# Mutating a nanobody against the Actinomycetes mini-circle protein

The target was the mini-circle protein from Actinomycetes: MPDNQIRNGTERLIIENLLDHNREALIETVRGLTEAQARRRLVASLTTPISLIKHAAGAERIWFQRFWAGLEESECDGYSRRDEGTFTVTDDESLADVIAEFQRASQKSREIAAGFDLDDTKDNPREGTVSMRWTLLAMIQEFARHAGHGDILREQIDRPTPRNPHAEMEAPGPAT

The starting nanobody, numbered sequentially like the target, was: EVQLVESGGGLVQAGGSLRLSCVASGIITNKNPLAWYRQPPGNERDWVATIIASLTVYADSVKGRFTVSRDNAKNTLYLQMNSLEPEDTATYYCWDRTRNIWGQGTLVTVSS

All structures and outcomes here were computed from predicted binding interfaces rather than measured.

## 1. L to F at position 55

The first candidate changed L to F at position 55 in the binder's CDR2, where leucine rested against target K108 and I112. The predicted outcome was a loss of binding, so the starting design remained the baseline.

F55 kept those neighbors and reached target Q65, L71 and E111. Elsewhere, binder I52 met target F116, but binder T50 lost its hydrogen bond to target E75. Accommodating the ring may have shifted the loop at that bond's expense.

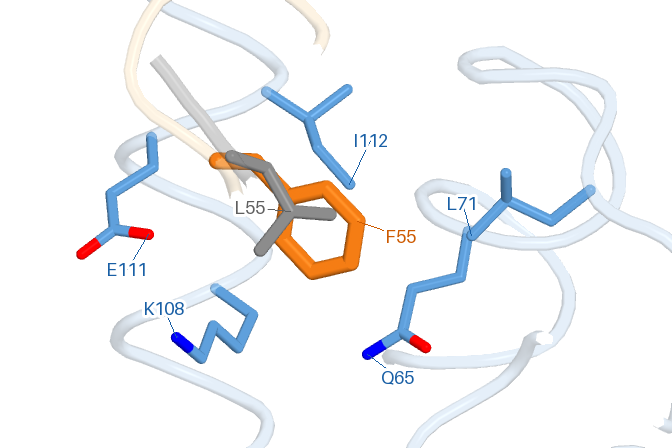
L to F at position 55, with the old side chain gray, the new one orange, and target Q65, L71, K108, E111 and I112 blue. Only one of the repeated predictions is pictured each time, with dashes for its possible hydrogen bonds; the discussion ignores those that don't recur across predictions.

## 2. I to L at position 52

This candidate changed I to L at position 52, a CDR2 residue touching target A69. Per the model, the mutation probably impaired recognition severely, and it was discarded.

No reliable bound arrangement emerged. The two residues are the same size, but isoleucine branches at the beta carbon, next to the backbone, so shape likely mattered here.

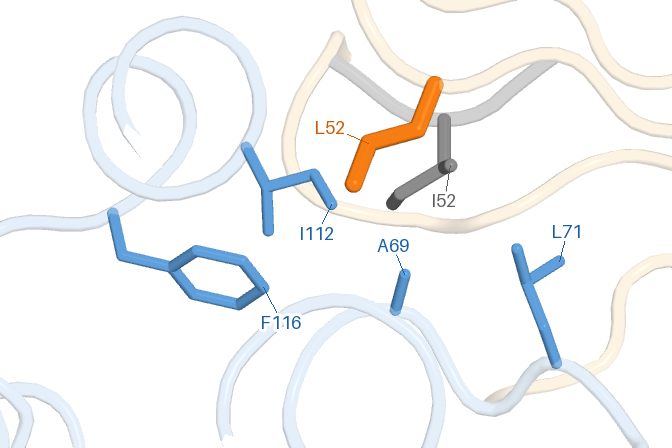
I to L at position 52, with target A69, L71, I112 and F116.

## 3. Positions 52, 54 and 97

Three mutations came together: I to P at position 52, S to N at position 54 and R to H at position 97. Binder I52 touched target A69, and S54 grazed target E111. R97, in CDR3, lay against target G70, hydrogen-bonded to its backbone and formed a salt bridge with target E75. In the prediction, the set seemed to hurt binding badly and was dropped.

The binder could not be placed with confidence. Proline may have distorted CDR2, or the shorter, mostly neutral histidine may have failed to replace arginine, but the effects could not be separated.

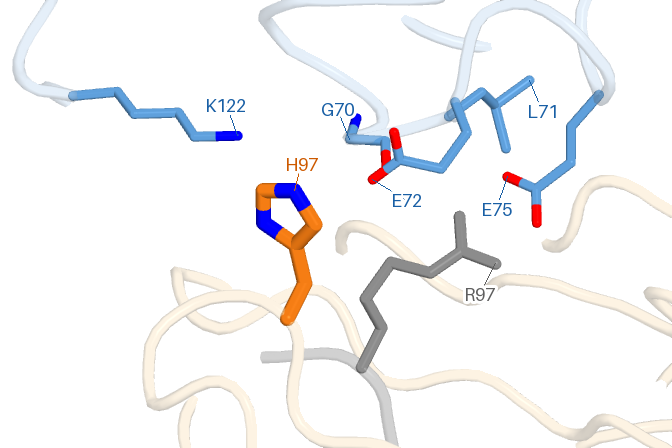
R to H at position 97, with target G70, L71, E72, E75 and K122.

## 4. P to M at position 33

Next came P to M at position 33 in CDR1, where proline only brushed target A69. This amounted to a large downgrade to predicted binding, and proline stayed.

The modelled complex was too uncertain to show contacts. Proline's rigid ring may have shaped the loop, or methionine may have been too long for the space.

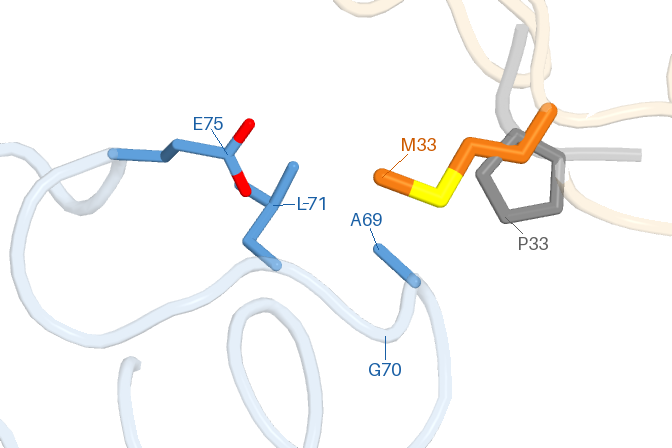
P to M at position 33, with target A69, G70, L71 and E75.

## 5. A to V at position 53

This candidate changed A to V at position 53 in CDR2, where alanine sat against target I112. So edited, the nanobody was expected to bind more strongly, and it became the baseline.

V53 kept that contact and added target G115 and F116. Its extra methyl groups probably covered a nonpolar patch beyond alanine's reach.

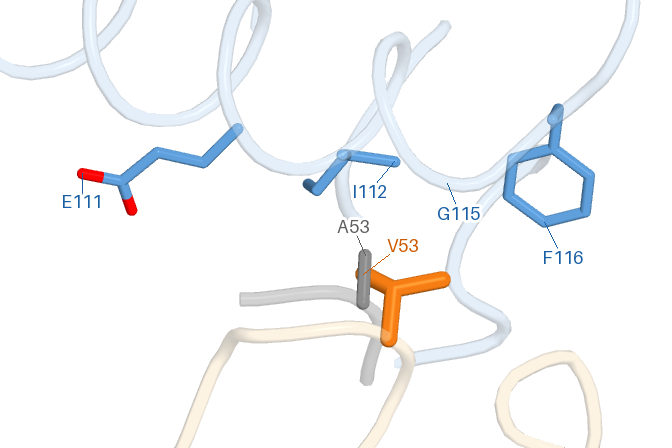
A to V at position 53, with target E111, I112, G115 and F116.

## 6. T to D at position 50

The mutation was T to D at position 50 in CDR2. Threonine touched target L71 and hydrogen-bonded to target E75. The computed outcome was a large loss of binding, leaving the baseline unchanged.

No dependable binding geometry was found. Aspartate would put a negative charge beside the acidic target E75, making repulsion a likely cause.

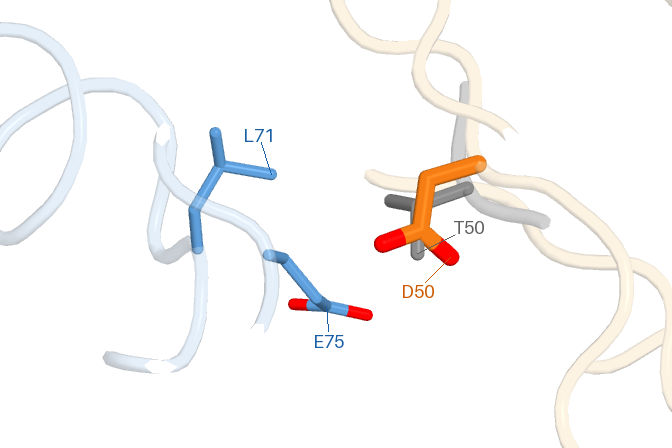
T to D at position 50, with target L71 and E75.

## 7. L to I at position 55

This candidate changed L to I at position 55, where leucine contacted target K108 and I112. Per the model, this probably enhanced recognition, and I55 joined V53 in the baseline.

Isoleucine held the same partners and also touched target E111. Phenylalanine had reached that residue too, so the likelier advantage was a better fit against the target helix without added bulk.

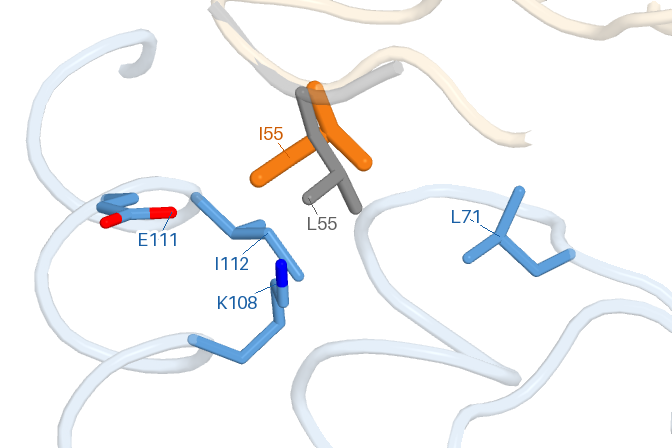
L to I at position 55, with target L71, K108, E111 and I112.

## 8. Positions 32, 50 and 52

This candidate combined N to D at position 32, T to V at position 50 and I to V at position 52. Binder N32, in CDR1, had no stable target partner, T50 hydrogen-bonded to target E75, and I52 touched target A69. The combination seemed to help predicted binding, and all three mutations entered the baseline.

D32 likewise made no lasting contact. V50 leaned on target E75 without the hydrogen bond, V52 still met target A69, and binder P33 settled against target G70. Compact side chains may have let the surfaces fit more closely, although no single mutation could be credited.

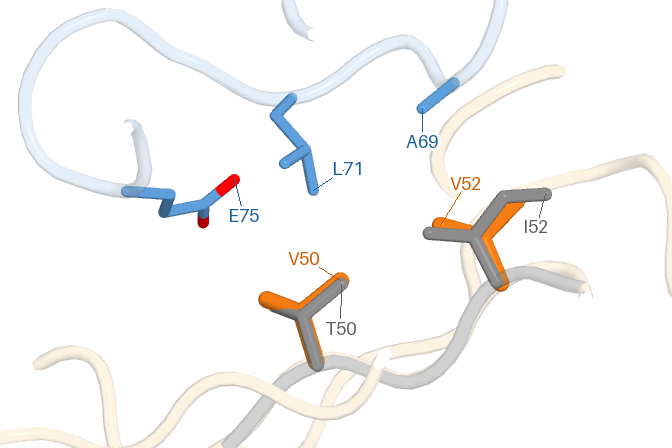
T to V at position 50 and I to V at position 52, with target A69, L71 and E75.

## 9. Positions 54, 55 and 95

The mutations were S to K at position 54, I to W at position 55 and W to S at position 95. Binder S54 by now hydrogen-bonded to the backbone of target E111, I55 lay against target K108 and I112, and W95 in CDR3 skimmed target E72. Together they were a steep downgrade to modelled binding and were rejected.

The prediction gave no trustworthy placement. Larger residues may have crowded CDR2 against the target helix, while removing tryptophan may have loosened CDR3.

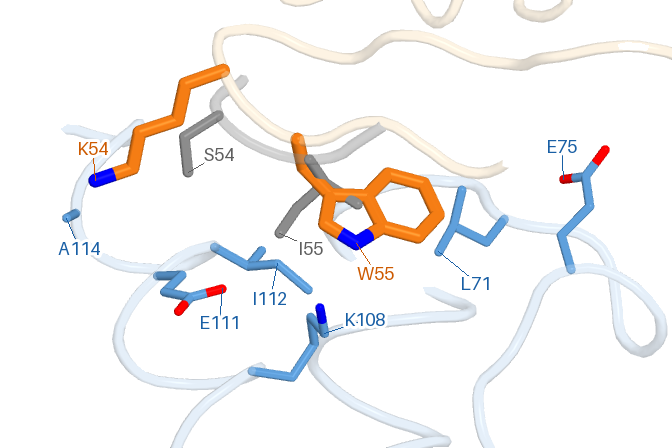
I to W at position 55 and S to K at position 54, overlaid on the earlier design's pose, with target K108, E111, I112 and A114.

## 10. N to S at position 30

This candidate changed N to S at position 30, a CDR1 residue with no consistent target contact. With this mutation, the nanobody was predicted to bind about as strongly, and the baseline kept N30.

Serine found no regular partner either, which probably explained why the exchange mattered so little.

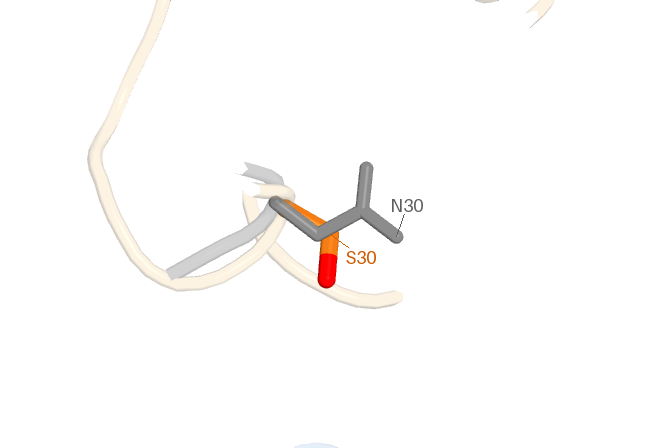
N to S at position 30, with no target residue near enough to be drawn.

## 11. V to Y at position 50

Next was V to Y at position 50, where valine rested on target E75. The predicted outcome was a large loss of binding, so valine was retained.

Y50 hydrogen-bonded to the backbone of target A69 and touched target L71, but it left target E75, and binder P33 lost contact with target G70. The ring may have wedged the surfaces apart, costing more than the new bond supplied.

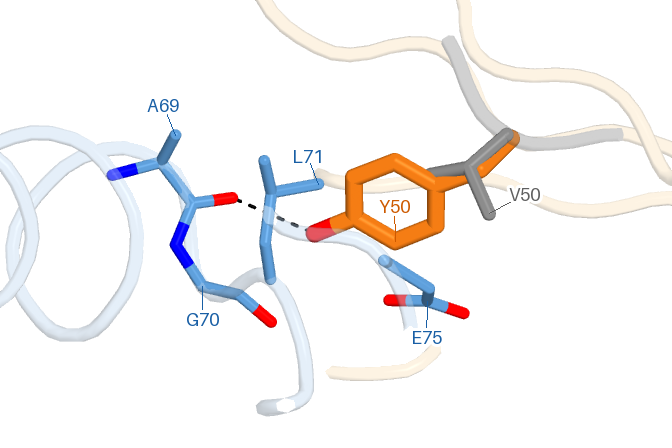
V to Y at position 50, with target A69, G70, L71 and E75.

## 12. V to I at position 52

Changing V to I at position 52 restored the starting residue where valine touched target A69. Per the model, this probably left recognition intact, and the baseline kept V52.

I52 also met target A69. Binder I55 regained target E111 while binder P33 lost target G70, perhaps an even trade. This suggested that candidate 8 owed its gain to position 32, position 50 or both.

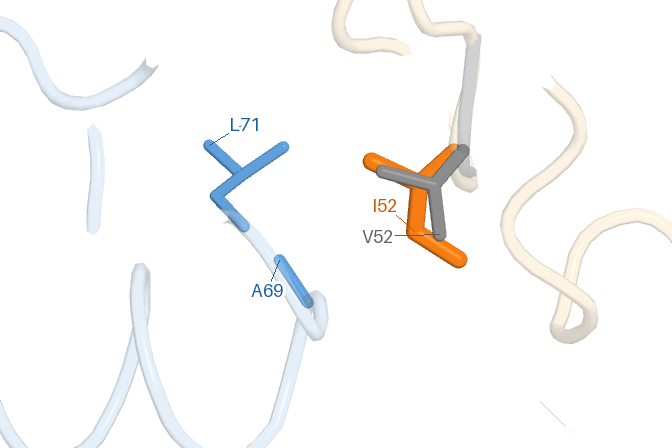
V to I at position 52, with target A69 and L71.

## 13. Positions 31, 57 and 97

This candidate carried K to L at position 31, V to I at position 57 and R to W at position 97. Binder K31, in CDR1, lay on target F116 and formed salt bridges with target D117 and D120. V57, in CDR2, touched target L71 and E75. R97 hydrogen-bonded to the backbone of target G70 and paired with target E72 and E75. The set seemed to hurt computed binding greatly and was not kept.

No convincing complex formed in the model. Removing positive charges that faced acidic patches was a plausible cause, though no mutation was tested alone.

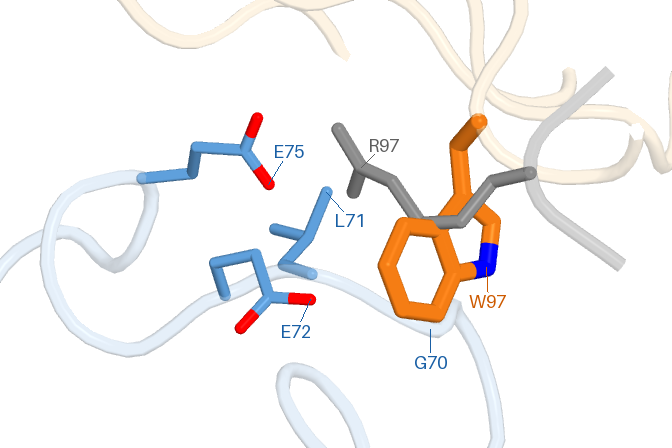
R to W at position 97, with target G70, L71, E72 and E75.

## 14. Positions 31, 33 and 97

Here the mutations were K to H at position 31, P to V at position 33 and R to K at position 97. Binder K31 paired with target D117 and D120, P33 touched target G70, and R97 engaged target G70, E72 and E75. The result was a major downgrade to predicted binding, and the baseline stood.

The nanobody adopted a different pose. H31 had no stable partner, and V33 met target A114. K97 lay against target G115, hydrogen-bonded to its backbone and took over the salt bridges to target D117 and D120. The original orientation may have depended on a positive residue at each acidic patch.

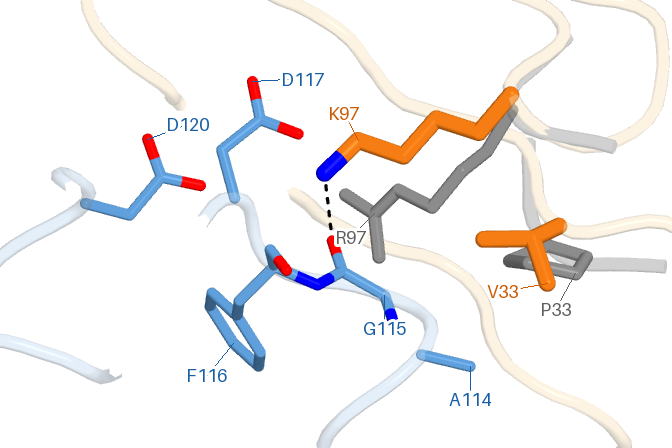
R to K at position 97 and P to V at position 33, with the old binder overlaid on the new pose beside target A114, G115, F116, D117 and D120.

## 15. Positions 31, 33 and 55

This candidate combined K to A at position 31, P to E at position 33 and I to T at position 55. Binder K31 engaged target F116, D117 and D120, P33 met target G70, and I55 touched target K108 and I112. So mutated, the nanobody was expected to bind far less strongly and was set aside.

Its position on the target was unresolved. Lost salt bridges, an added negative charge near an acidic surface and reduced nonpolar contact could each have contributed.

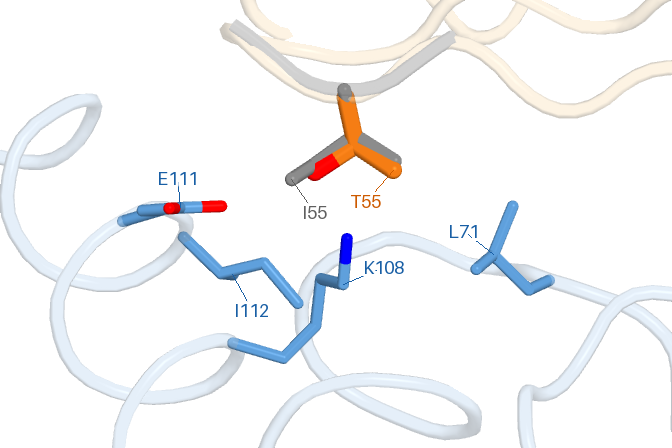
I to T at position 55, overlaid on the earlier design's pose, with target L71, K108, E111 and I112.

## 16. I to W at position 55

This candidate changed I to W at position 55 alone, where isoleucine sat against target K108 and I112. The modelled outcome was a large loss of binding, and isoleucine stayed.

W55 kept those contacts and added target Q65 and L71, but binder S54 lost its hydrogen bond to the backbone of target E111. As with phenylalanine, the ring apparently gained contacts by displacing its own loop.

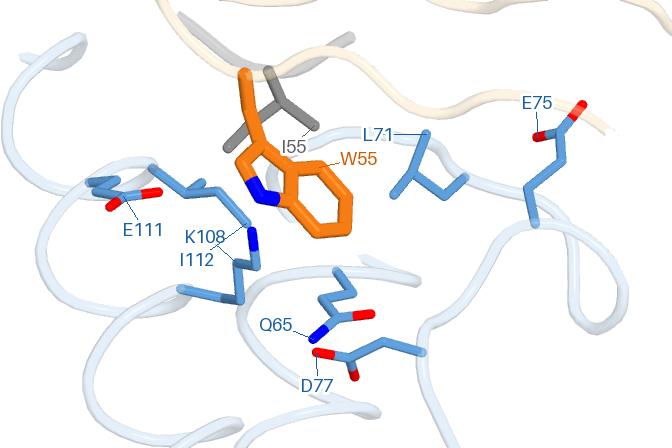
I to W at position 55, with target Q65, L71, K108, E111 and I112.

## What the target wants from a binder

The best design was candidate 8, whose predicted binding was far better than that of the starting nanobody. It carried N to D at position 32, T to V at position 50, I to V at position 52, A to V at position 53 and L to I at position 55.

Its sequence was: EVQLVESGGGLVQAGGSLRLSCVASGIITNKDPLAWYRQPPGNERDWVAVIVVSITVYADSVKGRFTVSRDNAKNTLYLQMNSLEPEDTATYYCWDRTRNIWGQGTLVTVSS

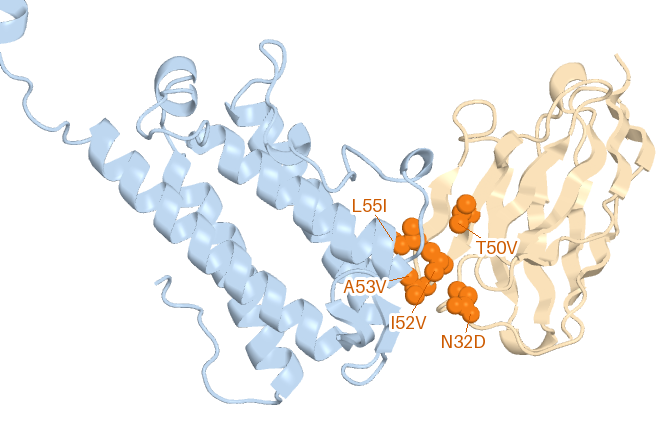
The final complex, with the target pale blue, the binder pale orange and side chains that differ from the start as orange spheres.

The predictions favored a compact, mostly nonpolar CDR2 supported by positive charges. Binder K31 faced target D117 and D120, while binder R97 faced target E72 and E75. Every candidate replacing either fared much worse, though always alongside other mutations. Hydrogen bonds ran from binder framework residue W47 to target E75 and from binder S54 to the backbone of target E111.

Within CDR2, the predictions favored beta-branched side chains: valine at 50 against target E75, valine or isoleucine at 52 against target A69, valine at 53 over target G115 and F116, and isoleucine at 55 against target K108 and I112. Binder V57 and P33 completed the surface, while position 30 tolerated serine.

The predictions disfavored aromatic rings at binder positions 50 and 55, aspartate at 50, leucine at 52 and methionine at 33. Modest changes in shape did better than bulky residues that touched more of the target but disturbed neighboring contacts.